Substitutions in a minibinder against a VapC toxin

The target is a type II toxin-antitoxin system VapC family toxin from an Ignavibacteria bacterium.

Target sequence: MQNILLDTHALLWFDQEPERFSPRVKKALCRKSATIFVSPVSLYELQRKLEIGKLPQAARLLENIDRRMVDYDFRFLPITARHAIVAARLDWDHRDPFDRLLVAQATEENCTIVSADQRFSQAGIHVMW

Starting binder sequence: QYSKRFLNMVEAETIKKAKEAVEEEKENFDLSEEEEEKLFEKAAKELREPVREEFLKELEKVD

The predicted pose of the binder on its target:
């Protein structure tokens, strides 16, 4: 309950369109007791999409990422060797390696994922949107 | 008790509503860039507390 991991789009929405979250998610993200994590996987994904001409709106977040983490009181959640192994072994037919790493991190670090993608709930973790 | 992320969200909504107010005014009047900026700042100043109050009500409805 206290550990929340933002998926890639949720990170971008918080930075630019936080009104799009449900009231339940907004409340969870606003609690002082919440620890809000961002995965380096999401930064890789955003930077890659920016490089290939997708999601130009991510440029502002990425250029200022360290300051934004401080301003929002977000923490990076490091990717460990165990996370990589768990991600590869997940009994989940979704093949996106970025999503599999997020699930592995959320599982091993006891996080709820904030994501509009309901496929995360099929991976056996708590998802909210 | 809420974190500074609460204040970040209130400010984001305040800015959005202030921009909407400026666009609504532009439907009826030609505004210079200076006039738009003044209207935006006035709207944001006036909207911030009502937006904060509505946001609190929204969060308190959630179980």
């Amino acid at each position: 309950m206290q550990n929340i991991l933002l998926d890639t789009h949720a990170l971008l929405w918080f930075d630019q369109e936080p009104e799009r979250f449900s009231p339940r998610v907004k409340k969870a993200l606003c609690r002082k007791s919440a620890t809000i994590f961002v995965s380096p996987v999401s930064l890789y994904e955003l930077q890659r999409k920016l490089e290939i001409g997708k999601l130009p709106q991510a440029a502002r977040l990425l250029e200022n990422i360290d300051r934004r983490m401080v301003d929002y009181d977000f923490r990076f959640l490091p990717i460990t060797a165990r996370h990589a192994i768990v991600a590869a072994r997940l009994d989940w037919d979704h093949r996106d390696p970025f999503d599999r790493l997020l699930v592995a991190q959320a599982t091993e670090e006891n996080c709820t994922i904030v994501s509009a993608d309901q496929r995360f709930s099929q991976a056996g973790i708590h998802v909210m949107w | 008790q809420y974190s500074k992320r609460f204040l970040n969200m209130v400010e984001a909504e305040t800015i959005k509503k202030a921009k909407e107010a400026v666009e609504e005014e532009k439907e009826n009047f030609d505004l210079s860039e200076e006039e738009e900026e003044k209207l935006f700042e006035k709207a944001a100043k006036e909207l911030r507390e009502p937006v904060r109050e509505e946001f609190l009500k929204e969060l308190e409805k959630v179980d």

Every structure and binding effect described here comes from computational prediction, and none has been measured.

Trial 1. We begin with Y2L, E13A and K16M in the starting binder, our first working design, and together they are predicted to destabilize the complex. Binder Tyr2 rests against target Cys30, which leucine only grazes. Ala13 removes a negative charge near target Glu19, but Met16 gives up the salt bridge to that same residue. The losses may outweigh the relief, though we cannot separate them.

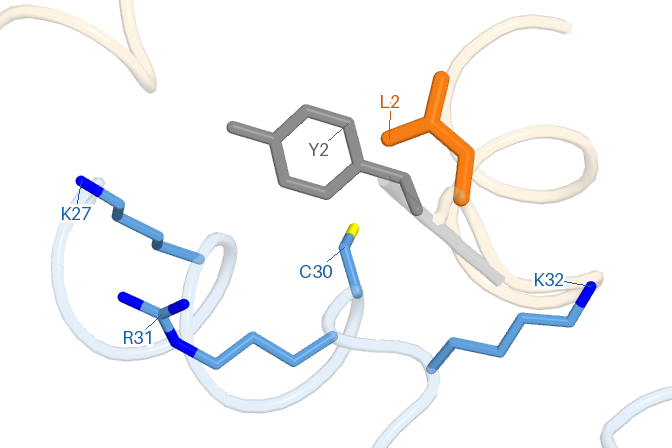
Y2L beside target Cys30 and Lys32, with the old side chain gray, the new one orange and target residues blue. Only one of the repeated predictions is pictured each time, with dashes for its possible hydrogen bonds; the text goes by what most predictions agree on, which may be fewer bonds.

Trial 2. L59K makes the design less likely to bind, by the model. Leu59, in the binder's second helix, lies against target Lys26 and Lys27. With lysine there, the binder shifts: residue 59 forms a backbone hydrogen bond with target Lys32, while binder Tyr2 and Ser3 lose their hold on target Cys30. A positive charge plausibly sits poorly beside those target lysines.

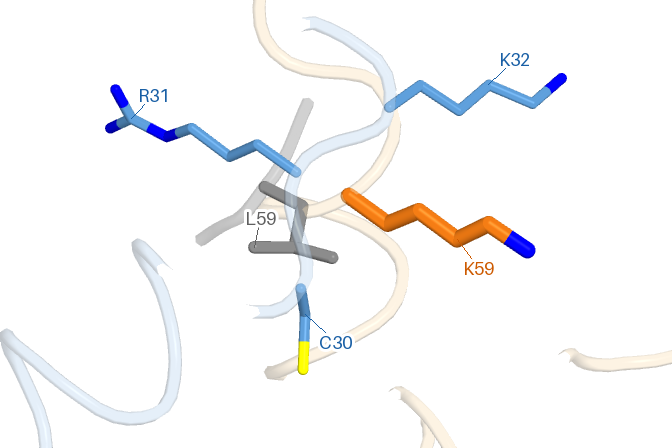
L59K near target Cys30, Arg31 and Lys32, with the old binder overlaid on the new pose.

Trial 3. R5K is predicted to destabilize the complex greatly. Arg5, in the binder's first helix, nestles among target Phe14, Ile36, Tyr72 and Phe74. It also forms a salt bridge with target Asp73 and hydrogen bonds to the target backbone at Leu29, Arg31, Ala34, Tyr72 and Asp73. The lysine variant cannot be placed reliably. Lysine keeps the charge, so the site probably depends on arginine's flat guanidinium group, which donates hydrogen bonds in several directions.

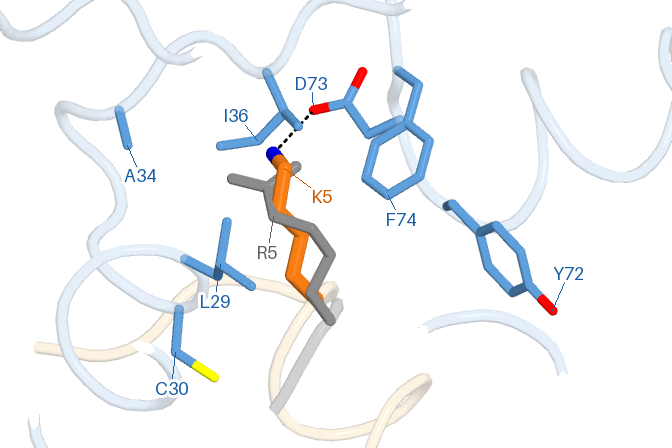
R5K among target Leu29, Ala34, Ile36, Tyr72, Asp73 and Phe74.

Trial 4. With R5Y, E58V and L59F, the model finds binding far less likely and offers no dependable arrangement. Tyrosine cannot reproduce the hydrogen bonds of binder Arg5, valine cannot keep the salt bridge from binder Glu58 to target Lys26, and phenylalanine adds bulk at position 59. Any of these could contribute.

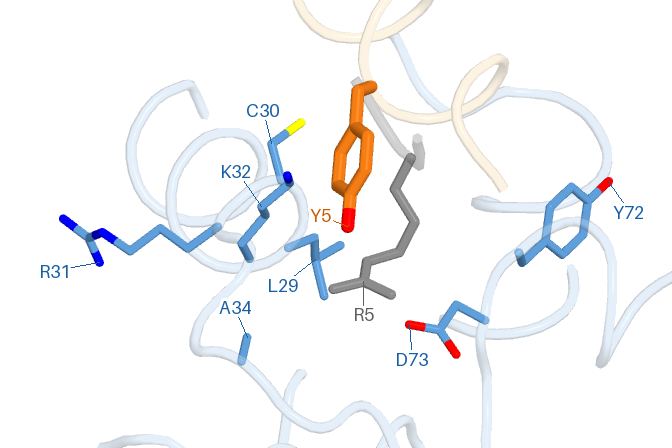
R5Y near target Leu29, Tyr72 and Asp73, with the variant overlaid on the earlier pose.

Trial 5. K4L, E58N and L59M bring a large predicted destabilization. In the working design, binder Lys4 hydrogen-bonds to the backbone of target Val70 and lies along target Asp71 and Asp73. Both it and binder Glu58 face opposite charges, so neutralizing them may be costly even with Arg5 intact. The variant's position is too uncertain to check this.

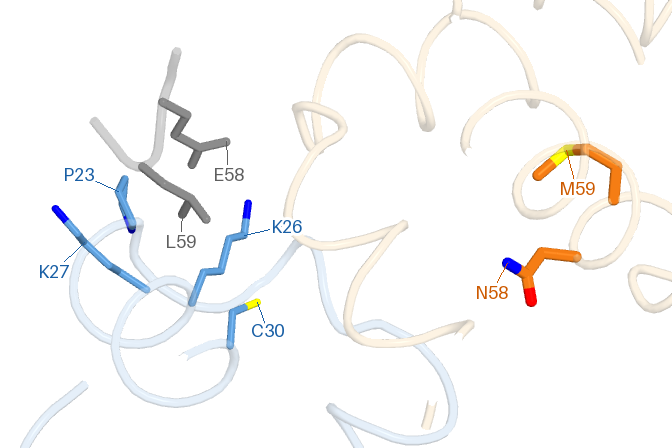
L59M and E58N near target Pro23, Lys26 and Lys27, overlaid on the earlier pose.

Trial 6. Q1Y lowers the modelled likelihood of binding. At the binder's N-terminus, glutamine and tyrosine alike only brush target Lys32, so the contacts do not explain this result.

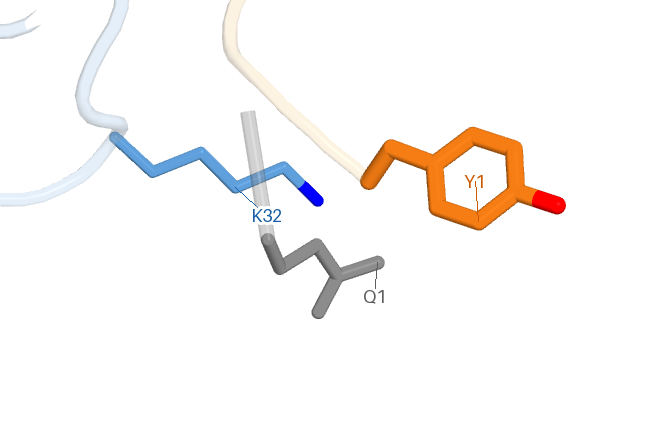
Q1Y beside target Lys32.

Trial 7. Next come Q1M, F6W and M9D, which are predicted to destabilize the complex severely. Binder Phe6 leans on target Cys30, and binder Met9 covers target Phe14, Pro18, Phe21 and Lys26. Burying aspartate against that largely nonpolar patch should be expensive, and tryptophan may crowd its neighbors. With no trustworthy structure for the variant, both ideas remain inferences.

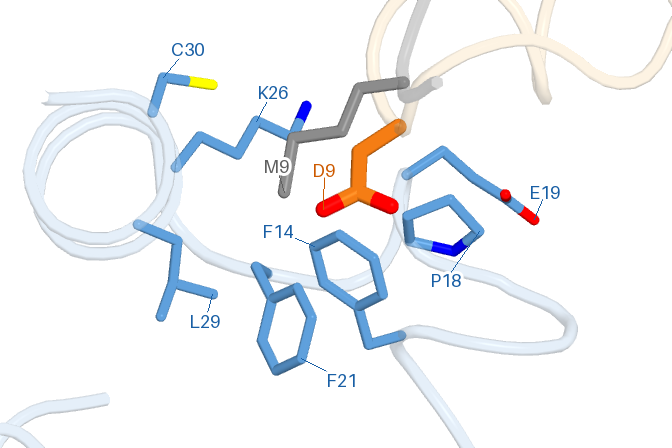
M9D near target Phe14, Pro18, Phe21 and Lys26, overlaid on the earlier pose.

Trial 8. R5M, L59V and V62A leave the design far less likely to bind, by the model, and its placement is unresolved. Methionine is long but lacks the charge and hydrogen-bond donors of arginine's side chain. Alanine shortens binder Val62, which normally meets target Pro23, Arg24 and Lys27. Given trial 3, losing Arg5 could be enough, so we learn little about the other substitutions.

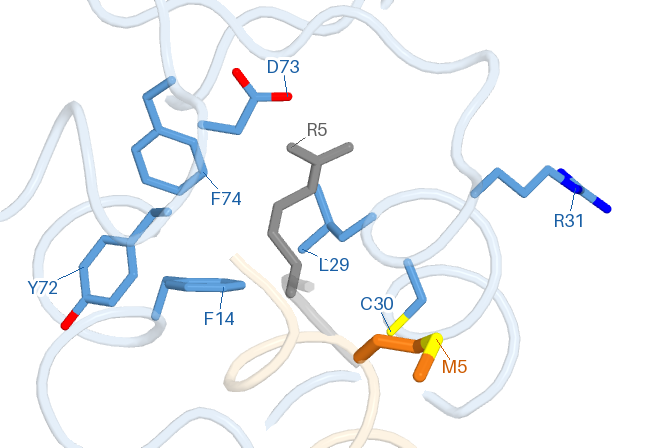
R5M near target Phe14, Tyr72, Asp73 and Phe74, overlaid on the earlier pose.

Trial 9. The combination of F55Y, L59N and V62L is predicted to destabilize the complex strongly. Binder Phe55, Leu59 and Val62 form a nonpolar strip along the target helix running from Pro23 to Cys30. The substitutions make this strip more polar and reshape its end, which may spoil the fit, although the model yields no reliable new contacts.

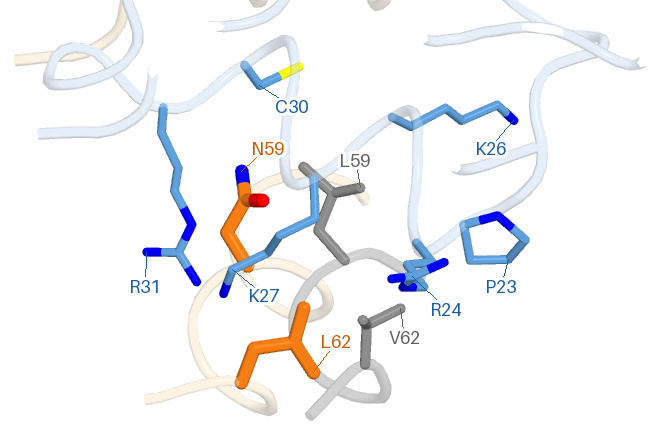
L59N and V62L beside target Pro23, Arg24, Lys26 and Lys27.

Trial 10. R5Y alone makes binding far less likely in the model. The binder again has no well-defined placement, so this substitution suffices for a setback like that of trial 4. An aromatic ring might seem suited to target Phe14, Tyr72 and Phe74, but it apparently cannot replace arginine's polar network.

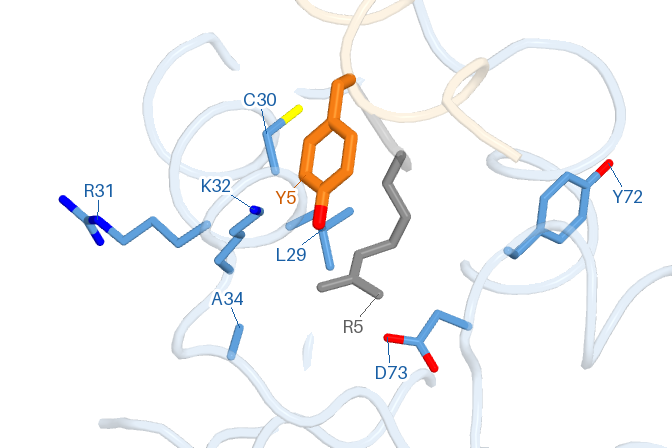
R5Y near target Arg31, Ala34, Tyr72 and Asp73, overlaid on the earlier pose.

Trial 11. For R5E, F6E and V62S, the prediction is a much less stable complex. Binder Glu5 would bring negative charge toward target Asp73 and the backbone oxygens that accept arginine's hydrogen bonds. The other substitutions remove nonpolar surface facing the target helix. No credible arrangement emerges, and the individual costs are unknown.

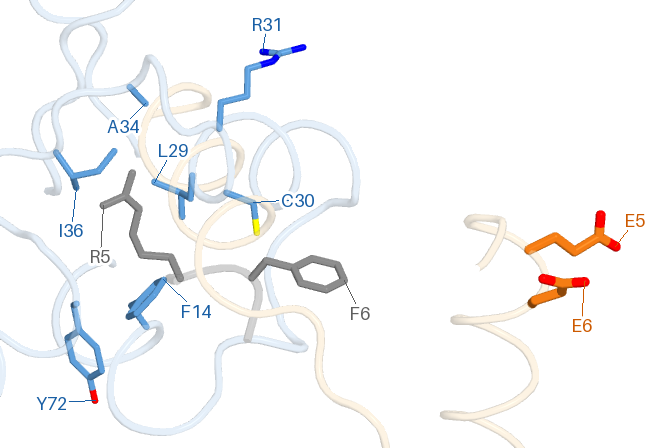
R5E and F6E near target Phe14, Cys30 and Tyr72, overlaid on the earlier pose.

Trial 12. E13Y is predicted to stabilize the complex. Glu13, in the binder's first helix, sits close to the similarly charged target Glu19. Tyrosine instead lies against target Pro18 and Glu19 and hydrogen-bonds to target Lys26. The gain probably combines relief from repulsion with added contact, which the alanine of trial 1 does not supply. We carry E13Y forward in the working design.

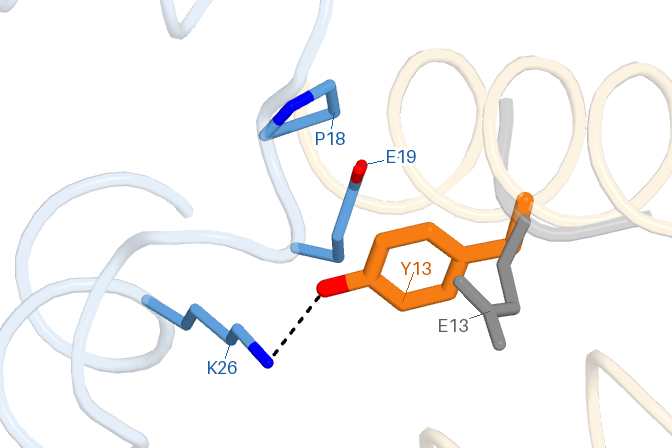
E13Y beside target Pro18, Glu19 and Lys26.

Trial 13. Adding Q1D, N8Q and L59I makes this new working design less likely to bind, by the model. Binder Gln8 still touches target Tyr72 but lacks asparagine's hydrogen bond to the backbone of target Asp71. Binder Ile59 stays against target Lys26 and Lys27, losing the Cys30 contact and the backbone hydrogen bond to Lys27. Binder Met9 also parts from target Leu29 and Cys30, and binder Tyr13 loses its hydrogen bond. These losses may add up, while position 1 remains peripheral.

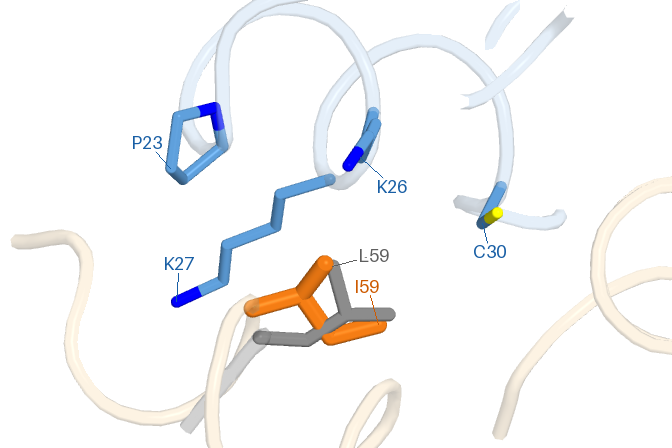
L59I beside target Lys26, Lys27 and Cys30.

Trial 14. R5K, Y13E and E60L are predicted to destabilize the complex sharply, leaving no convincing bound structure. This set repeats the lysine of trial 3 and restores the negative charge near target Glu19, both unfavorable on earlier evidence. Binder Glu60 hardly reaches target Lys27, and the effect of replacing it is hidden here.

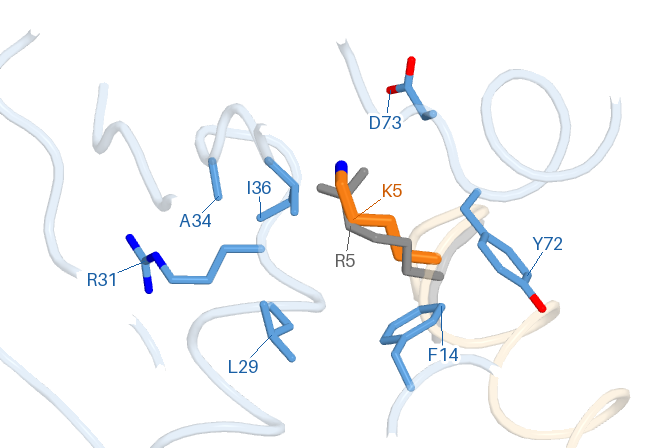
R5K among target Phe14, Ile36, Tyr72 and Asp73.

Trial 15. The model rates F6H as less likely to bind. Histidine keeps the contact with target Cys30, but neighboring contacts rearrange. Binder Asn8 loses its hydrogen bond to target Asp71 and gains target Phe14, binder Met9 trades target Cys30 for Phe21, and binder Lys4 leaves target Asp73. The larger, less polar phenylalanine may seat the first helix better.

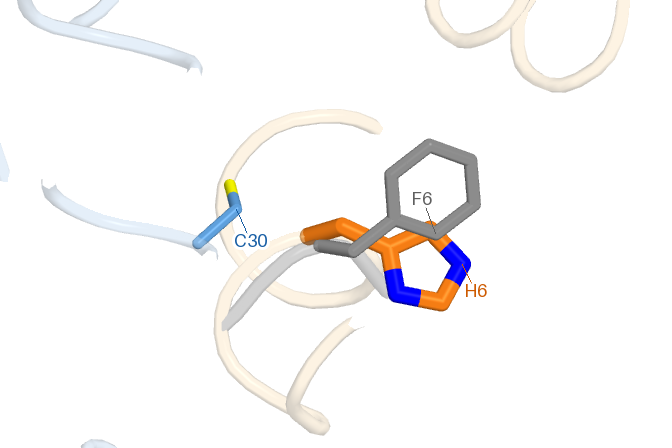
F6H beside target Cys30.

Trial 16. F6W, E58W and L59F together cause a large drop in predicted stability. Each enlarges a side chain facing the target helix, and binder Trp58 cannot form the salt bridge to target Lys26. Crowding is a reasonable guess, but the model cannot position this variant with any certainty.

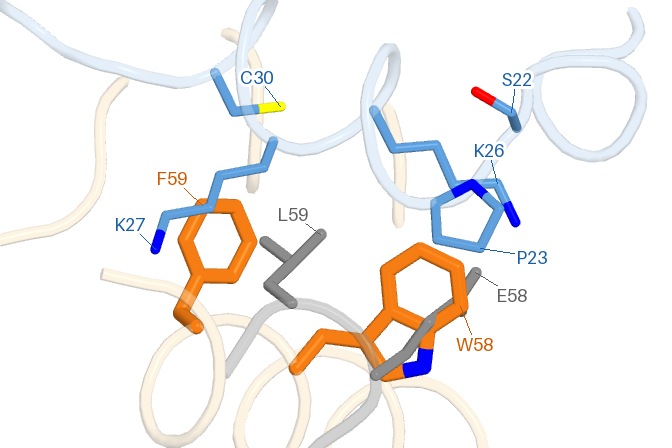
L59F and E58W beside target Pro23, Lys26, Lys27 and Cys30.

Trial 17. E58V by itself is predicted to destabilize the complex. Valine preserves the contact with target Pro23 but loses the salt bridge to target Lys26, and the hydrogen bond from binder Tyr13 to that lysine disappears too. This suggests that binder Glu58 both attracts the lysine and helps orient it.

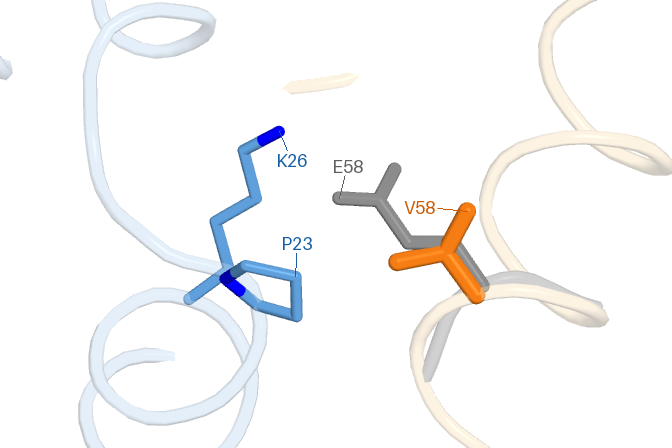
E58V beside target Pro23 and Lys26.

Trial 18. Q1S, N8D and L59V make the design more likely to bind, by the model. Binder Asp8 rests on target Phe14 and Tyr72, without the former hydrogen bond to target Asp71. Binder Lys4 now bonds to that Asp71 backbone in place of its earlier contacts, and binder Lys16 gains a salt bridge with target Glu17. Binder Val59 keeps only the packing against target Lys26 and Lys27, binder Ser1 stays marginal, and binder Lys19 approaches the like-charged target Arg60. These mixed changes give no clear explanation, and no single substitution can take the credit. All three enter the working design.

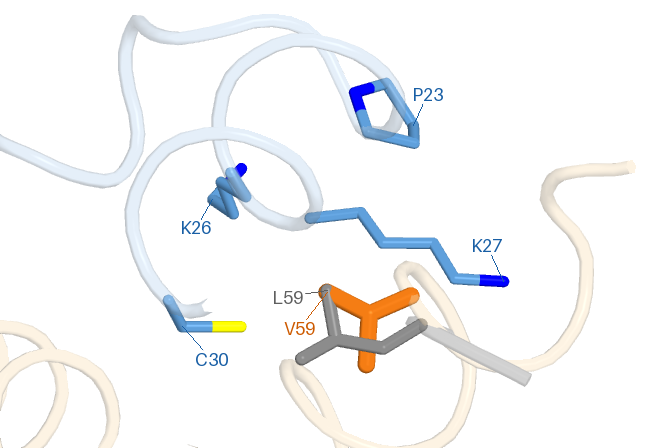
L59V beside target Pro23, Lys26, Lys27 and Cys30.

The best design overall is that of trial 18, carrying Q1S, N8D, E13Y and L59V. It is predicted to be far more likely to bind than the starting binder, and its interface is modelled with confidence.

Final binder sequence: SYSKRFLDMVEAYTIKKAKEAVEEEKENFDLSEEEEEKLFEKAAKELREPVREEFLKEVEKVD

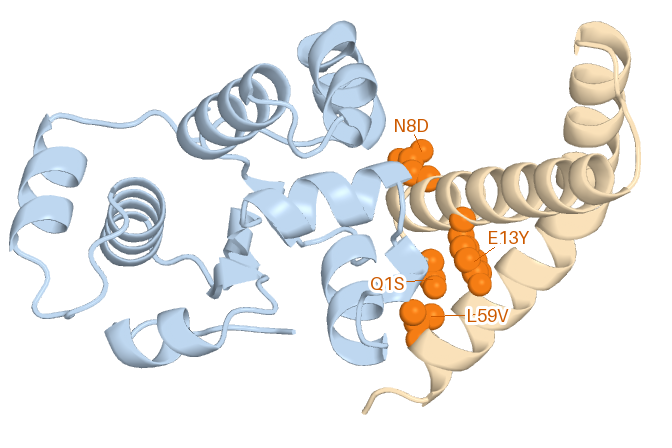
The whole final complex, with the target pale blue, the binder pale orange and side chains that differ from the start as orange spheres.

So what does this target want from a binder? Above all, the predictions favor arginine at position 5, where it pairs with target Asp73 and bonds to the target backbone amid nonpolar side chains. Single substitutions also support phenylalanine over histidine at 6, against target Cys30; tyrosine over glutamate at 13, beside target Glu19; and glutamate over valine at 58, opposite target Lys26.

Other preferences rest mainly on modelled contacts and combined substitutions, so they are less certain. The first helix does well with Met9 on the target's Phe14 and Pro18 patch, Lys16 facing target Glu17 and Glu19, and Ser3 and Lys4 bonding to the target backbone near the helix's start. Position 8 accommodates asparagine or aspartate. Along the target's Pro23 to Cys30 helix, the favored binder surface is nonpolar, made of Phe55, leucine or valine at 59, and Val62.

The predictions argue against replacing binder Arg5, even with lysine, and against placing like charges at 13 or 59, next to target Glu19 or Lys26 and Lys27. More tentatively, they discourage making the nonpolar contacts polar or enlarging several side chains against the target helix at once.